# Editing a minibinder against ribosomal RNA large subunit methyltransferase H

The binder covered a surface built from helices and loops, where leucine, methionine, proline and tyrosine side chains lay alongside charged and polar groups. This surface belonged to ribosomal RNA large subunit methyltransferase H from Alphaproteobacteria, and the starting design, a 91-residue minibinder, met it with three helices and a loop.

Target sequence: MKLTVVAVGRGMDPAIAHLTKDYLGRLQRMVPAELVEVADERRLPGQSGRKAEGMAREAKRITGKLPDGAMVVPLDSQGTALSSLALSQRLGKLMEQGVREIAFIIGGPDGLDPPLLLNRPWTFSLGPMTYPHMLVRVLLLEQLYRGMSILKGLPYHR

Starting binder: SLRSAMRRFADSFRRYFLAARSGNSADESEASRKFQEAFHELFDASRSADKKERKKFLKKLAKLFRALGRLDDPSDEEAIREFFEALEELS

Structure prediction before any mutation:
């Protein structure tokens, strides 16, 4: 089973890029994994009325990078928050069911376009807090590494 | 400076975490806004820091995010305490 993360935002802050690469590398030692970045929509101050158009364009870029036949899991604050054990069990169950690829998708600063959330068997939440969009990928990769560590019996979680 | 930015970030993160647990939407929205501001100031400061200072900062952030990722149960007081200790190490 391969884990793909498709995230809005290129040219990330060097500190975020460093942490992202570190967790991705750790995850890649346990399971095939990759991060795919797509461009965000630049917005001028005072153009909030064009938010939906920008989100739709970001969604088109995300969709163009989705692996064929992958299970798509949006990250959304209204999604399901899972304990580390529950996440590990879900990943293990999906592997047993023959799921070959999961694509987690992370929106830009304004979040994911609503149509991307429709008809998904699983929508994932990182809990009640709203994080800066640049952090979401770091936190997701850490959670995936933690879930896989539990699944593989490695002593990361505690 | 990076040190003062780390302290402001840690304070704002702690306040946002507590506000999110309180259920008060107005308090949560304000705390979230201040957290977002402190986050941006922190990463601006980190870009101006020297290589040695930035490396130390990254180690502290990694510790913080590991502690945050362990928060499975919002009633787990030990995990919450460890998270706040990691925030204190930033300040």
């Amino acid at each position: 089973m391969k884990l793909t993360v498709v995230a809005v935002g290129r040219g990330m802050d060097p500190a975020i890029a460093h942490l992202t690469k570190d967790y991705l590398g750790r995850l890649q030692r346990m399971v095939p994994a990759e991060l795919v970045e797509v461009a965000d929509e630049r917005r001028l101050p005072g153009q909030s009325g064009r938010k939906a158009e920008g989100m739709a364009r970001e969604a088109k870029r995300i969709t163009g990078k989705l692996p064929d036949g992958a299970m798509v899991v949006p990250l959304d604050s209204q999604g399901t928050a899972l304990s580390s054990l529950a996440l590990s069990q879900r990943l293990g169950k999906l592997m047993e069911q023959g799921v070959r690829e999961i694509a987690f998708i992370i929106g830009g600063p304004d979040g994911l376009d609503p149509p991307l959330l429709l008809n998904r068997p699983w929508t994932f939440s990182l809990g009640p807090m709203t994080y800066p969009h640049m952090l979401v990928r770091v936190l997701l990769l850490e959670q995936l590494y933690r879930g896989m560590s539990i699944l593989k019996g490695l002593p990361y979680h505690r | 400076s990076l040190r003062s930015a780390m302290r402001r970030f840690a304070d704002s993160f702690r306040r946002y975490f507590l506000a999110a647990r309180s259920g008060n939407s107005a308090d949560e929205s304000e705390a979230s806004r201040k957290f977002q501001e402190a986050f941006h100031e922190l990463f601006d400061a980190s870009r101006s820091a020297d290589k040695k200072e930035r490396k130390k900062f990254l180690k502290k952030l990694a510790k913080l995010f590991r502690a945050l990722g362990r928060l499975d149960d919002p009633s787990d007081e030990e995990a919450i305490r460890e998270f706040f200790e990691a925030l204190e190490e930033l300040s």

All structures and binding outcomes here were computational estimates, and none was measured. Each mutant was made from, and compared with, the running best, initially the starting design.

## Aspartate in place of Arg8, lysine in place of Asp72

The binder's Arg8, in helix 1, had no stable target contact, while its loop residue Asp72 touched the target's Ser83 and hydrogen-bonded to Ser84. Changing both left predicted binding about the same, and neither edit was kept. Asp8 made no lasting contact either, and Lys72 lay against the target's Leu82 and Gln143. The lost hydrogen bonds seemed dispensable or replaceable.

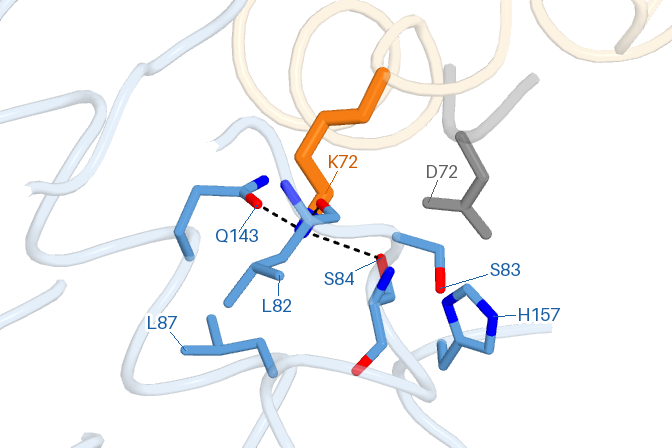
Lysine in place of Asp72 near target Leu82, Ser84 and Gln143, with the old side chain gray, the new one orange and target residues blue. Here and below, any dashes link polar atoms that lie close in one sampled model; a bond that most other predictions lack is treated as absent in the text.

## Methionine in place of Ser46

Ser46, in binder helix 2, only grazed the target's Asp13 and Ala15. Methionine was predicted to diminish binding sharply. It packed on the target's Ala15, but the binder's Arg47 left target Pro14, and its Gly69 lost a backbone hydrogen bond to target Arg146. The longer side chain may have nudged the binder out of position.

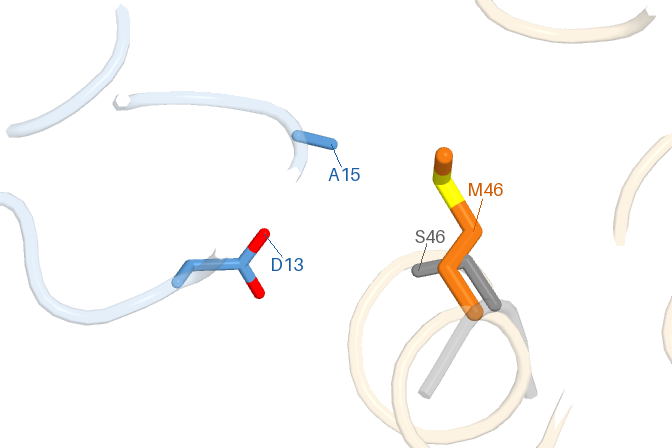
Methionine in place of Ser46, beside target Asp13 and Ala15.

## Tryptophan in place of Phe39, phenylalanine in place of Leu68

The binder's Phe39 (helix 2) rested on the target's Pro132 and Leu135, and its Leu68 (helix 3) on Tyr131 and Leu139. Enlarging both was predicted to diminish binding. Trp39 additionally reached the target's Ile16, Phe68 traded Leu139 for Met129, and the salt bridge from binder Arg47 to target Asp13 disappeared. Crowding was plausible, though neither edit could be blamed individually.

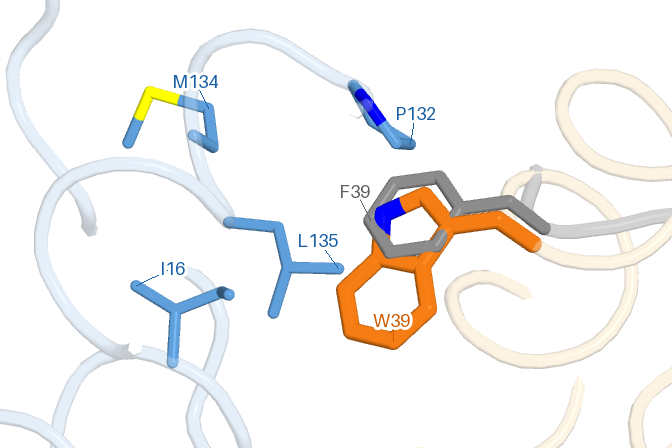
Tryptophan in place of Phe39, with target Ile16, Pro132 and Leu135.

## Isoleucine in place of Phe43

In helix 2, the binder's Phe43 covered the target's Asp13, Ala15 and Ile16. Isoleucine was predicted to boost binding, and this mutant became the running best. Ile43 gave up the target's Ala15 but kept the other contacts, and binder Phe39 now reached target Ile16. A smaller hydrophobic side chain probably let its neighbour settle closer.

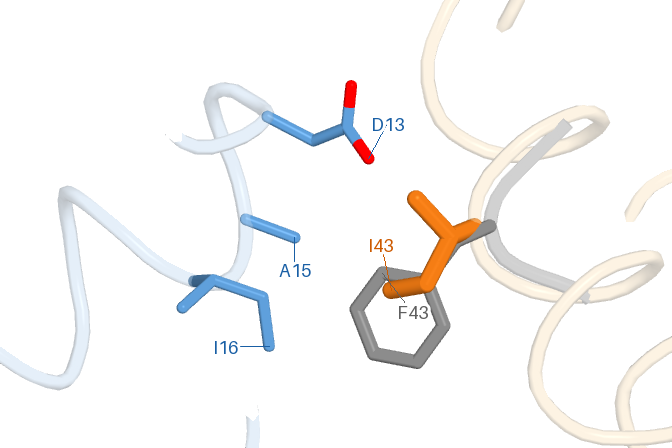
Isoleucine in place of Phe43, facing target Asp13, Ala15 and Ile16.

## Valine in place of Ala20

Ala20, in binder helix 1, brushed the target's Met129. With valine came a predicted boost in binding, and the edit was carried forward alongside Ile43. Val20 packed against the target's Pro128, so its extra methyl groups probably filled space that alanine had left empty.

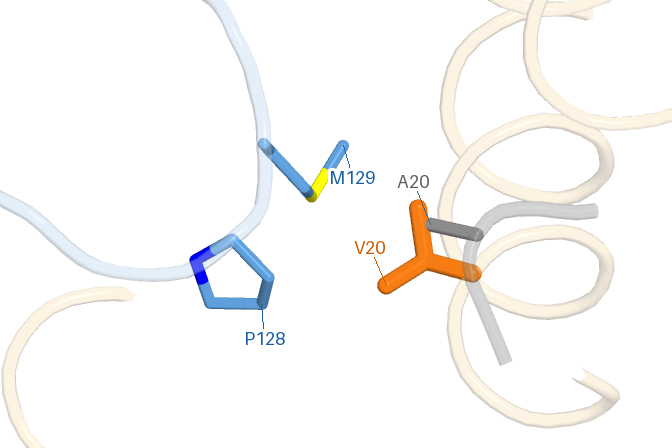
Valine in place of Ala20, near target Pro128 and Met129.

## Asparagine in place of Phe39

The binder's Phe39 now contacted the target's Ile16, Pro132, Met134 and Leu135. Predicted binding diminished with asparagine, so the running best stood. Of these target partners, Asn39 retained only Pro132, and the binder's Arg47 lost its salt bridge. A short polar amide was probably a poor cover for this hydrophobic patch.

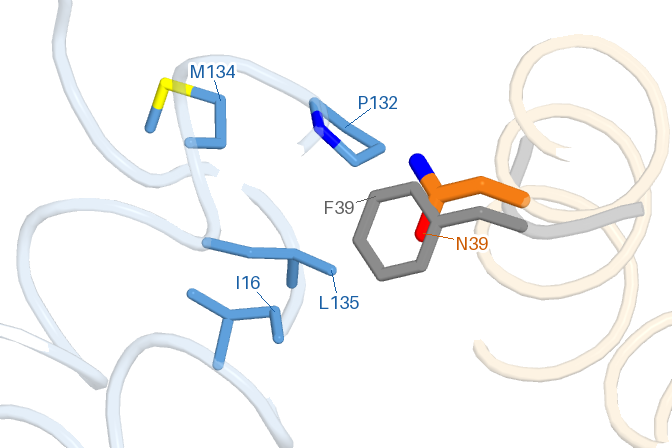
Asparagine in place of Phe39, amid target Ile16, Pro132, Met134 and Leu135.

## Tyrosine in place of Asp72

The binder's Asp72 still touched the target's Ser83 and hydrogen-bonded to Ser84. Tyrosine made little difference to predicted binding and was not retained. Its ring lay on the target's Leu126 and Gln143 instead. Together with the earlier lysine, this suggested a loop position tolerant of very different chemistry.

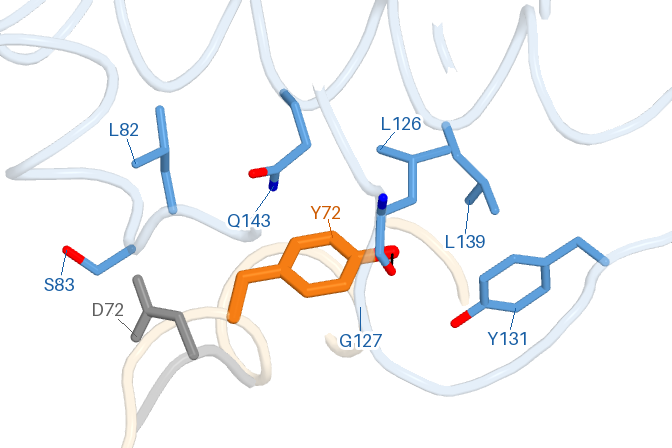
Tyrosine in place of Asp72, with target Ser83, Leu126 and Gln143.

## Valine in place of Ala62

The backbone of Ala62, in binder helix 3, hydrogen-bonded to the target's Tyr23. Binding was predicted to hold steady with valine, and alanine stayed. Val62 merely skimmed the target's Leu19, Asp22, Tyr23 and Arg26, a partly charged setting that apparently offered a small hydrophobic group little to grip.

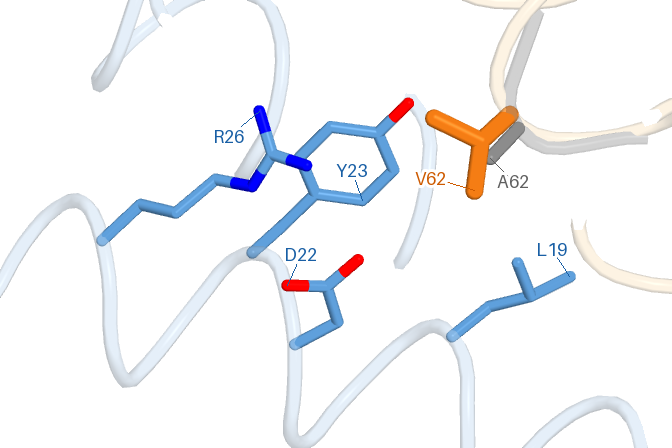
Valine in place of Ala62, near target Leu19, Asp22, Tyr23 and Arg26.

## Methionine in place of Phe39

This edit again replaced the binder ring lying on the target's Ile16, Pro132, Met134 and Leu135. It was predicted to diminish binding greatly. Met39 kept only the target's Pro132 and Leu135, suggesting that phenylalanine's shape mattered as well as its hydrophobicity. The contacts did not explain why methionine suffered a larger loss than asparagine.

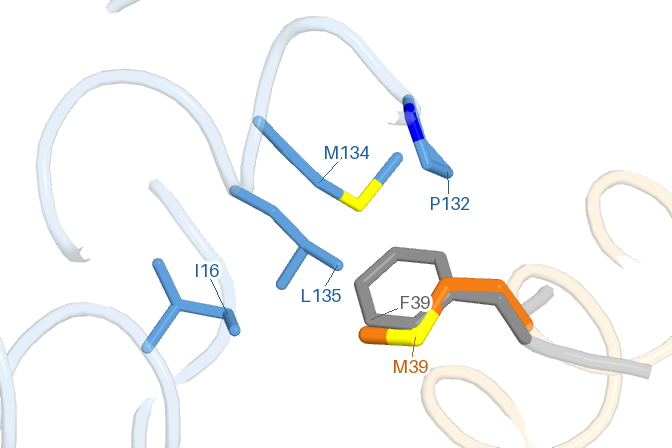
Methionine in place of Phe39, among target Ile16, Pro132, Met134 and Leu135.

## Alanine in place of Val20 and of Arg47

The binder's Val20 touched target Pro128, and its Arg47, in helix 2, formed a salt bridge with target Asp13. Trimming both was predicted to diminish binding severely. Neither alanine held a stable contact. Undoing the earlier valine gain probably contributed, but the salt bridge's share was not isolated.

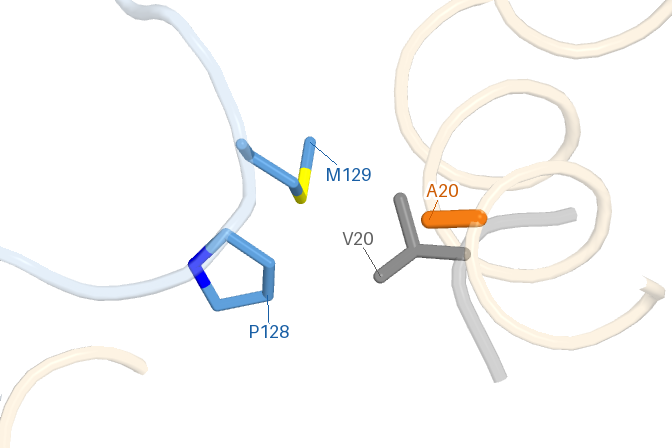
Alanine in place of Val20, opposite target Pro128 and Met129.

## Tryptophan in place of Tyr16

Tyr16, in binder helix 1, packed on the target's Met129 and hydrogen-bonded to the backbone of Thr130. Predicted binding diminished steeply with tryptophan. Trp16 spread over the target's Met129, Thr130 and Tyr131 without that hydrogen bond. The binder's Gln36 also lost its bond to the same backbone, and its Phe35 left target Tyr131. Broader packing apparently could not replace well-placed polar groups.

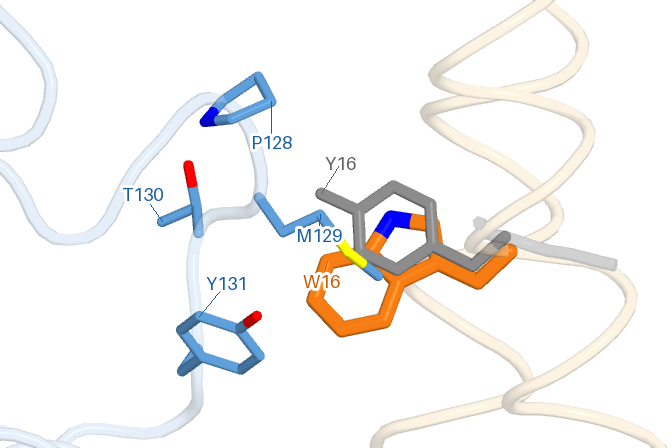
Tryptophan in place of Tyr16, along target Met129, Thr130 and Tyr131.

## Methionine in place of Phe35

The binder's Phe35, in helix 2, sat against the target's Tyr131 and Pro132. Methionine was predicted to diminish binding by a wide margin. It touched only Pro132, while binder Gln36 lost its hydrogen bond and binder Phe39 left target Ile16. The rigid ring may have both met the target's tyrosine and steadied its own neighbours.

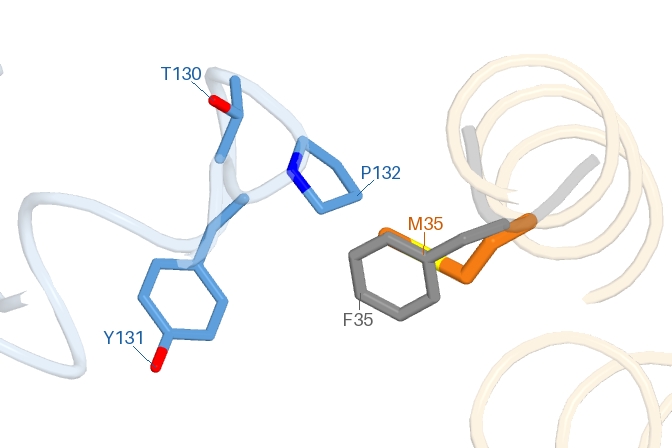
Methionine in place of Phe35, beside target Tyr131 and Pro132.

## Tryptophan in place of Phe13, leucine in place of Tyr16

In helix 1, the binder's Phe13 lay on the target's Met129 and Tyr131, while its Tyr16 touched Met129 and bonded to the Thr130 backbone. The pair of edits was predicted to diminish binding heavily. No reliable bound arrangement emerged, so new contacts could not be assigned. Leucine lacks tyrosine's hydroxyl and tryptophan adds bulk, and either might have contributed.

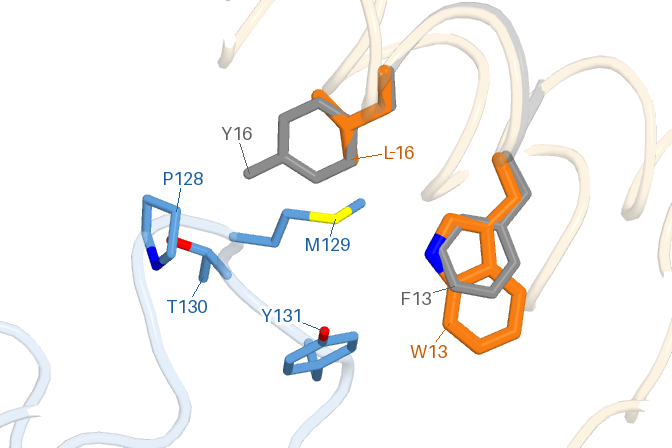
Leucine in place of Tyr16 and tryptophan in place of Phe13, overlaid on the earlier design's pose near target Met129, Thr130 and Tyr131.

## Glutamate in place of Tyr16, leucine in place of Val20

The binder's Tyr16 and Val20 both met one target loop, the former at Met129 and Thr130, the latter at Pro128. Replacing them greatly diminished predicted binding. Leu20 reached the target's Pro128 and Met129, and Glu16 touched Met129 without bonding to Thr130. That missing bond echoed the tryptophan result, although leucine's part remained unknown.

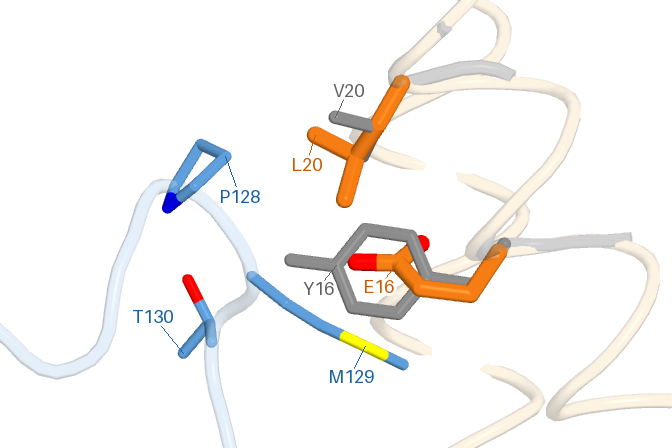
Glutamate in place of Tyr16 and leucine in place of Val20, with target Pro128, Met129 and Thr130.

## Glutamate in place of Ala62, glycine in place of Arg70

In helix 3, the binder's Ala62 made its backbone hydrogen bond to target Tyr23, and its Arg70 grazed target Arg146 and His157. Together the edits were predicted to boost binding, and both entered the running best. Glu62 formed a salt bridge with the target's Arg26, which valine could not do, while Gly70 lightly touched Arg146. The new charge pair, the removal of a positive charge near that arginine, or both may have helped.

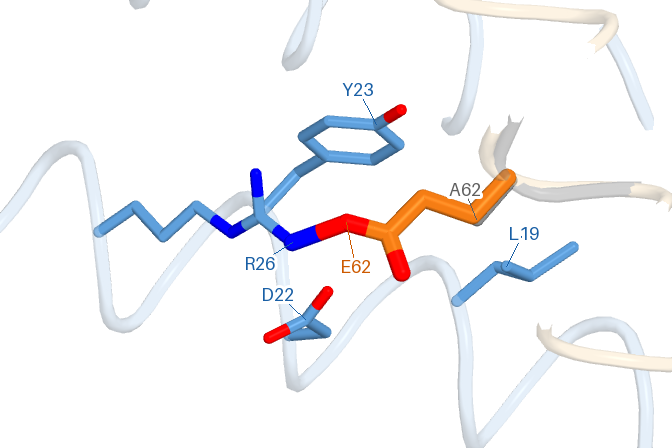
Glutamate in place of Ala62, near target Tyr23 and Arg26.

## Arginine in place of Gln36, aspartate in place of Phe65

The binder's Gln36 (helix 2) touched the target's Pro132 and bonded to the Thr130 backbone. Its Phe65 (helix 3) nestled among the target's Leu19, Leu135, Val138 and Leu139. This mutant was predicted to diminish binding drastically. The binder adopted a different pose, with Arg36 by the target's Tyr23, Arg26 and Arg158, and Asp65 hydrogen-bonded to His133. Burying a charge among hydrophobic residues is costly and may have driven the move, though the edits were not separated.

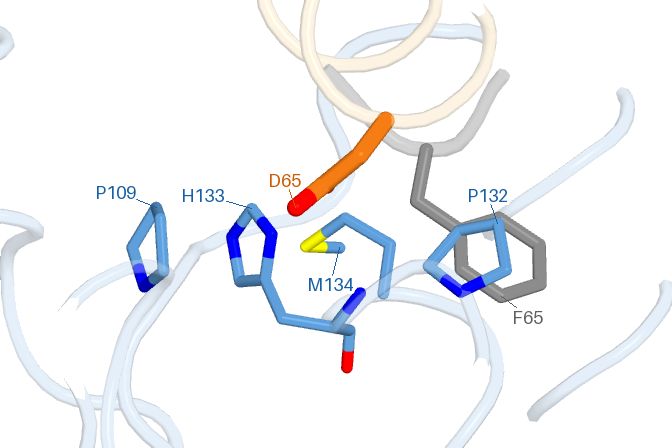
Aspartate in place of Phe65 near target Pro132 and His133, with the old binder overlaid on the new pose.

## The resulting design

The overall best carried Val20, Ile43, Glu62 and Gly70. It was predicted to bind far better than the starting design, with a confidently modelled interface.

Final binder: SLRSAMRRFADSFRRYFLAVRSGNSADESEASRKFQEAFHELIDASRSADKKERKKFLKKLEKLFRALGGLDDPSDEEAIREFFEALEELS

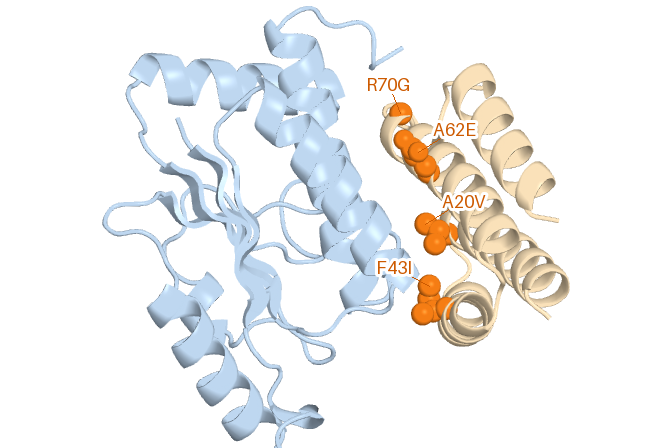
The whole final complex, with the target pale blue, the binder pale orange and side chains that differ from the start as orange spheres.

## What this target wants from a binder

The predictions favored a closely fitted hydrophobic centre. Binder Phe35 and Phe39 covered the target around Tyr131, Pro132 and Leu135, and methionine replaced neither well. Binder Tyr16 supplied a ring and a hydrogen bond to the target's Thr130 backbone. The binder's Phe13, Gln36, Phe65 and Leu68 also lined the interface and looked worth keeping, though they were changed only in pairs.

Around that centre, the predictions favored modest branched side chains: valine at binder position 20 against target Pro128, and isoleucine at 43 against target Ile16. They also supported complementary charges, with binder Arg47 facing target Asp13 and binder Glu62 facing target Arg26, the latter accompanied by Gly70, although neither salt bridge was tested alone. Binder position 72 was permissive. The changes to avoid, by these predictions, were a long side chain at binder position 46, polar groups in the hydrophobic centre, and larger rings that added contact while disrupting nearby hydrogen bonds or salt bridges.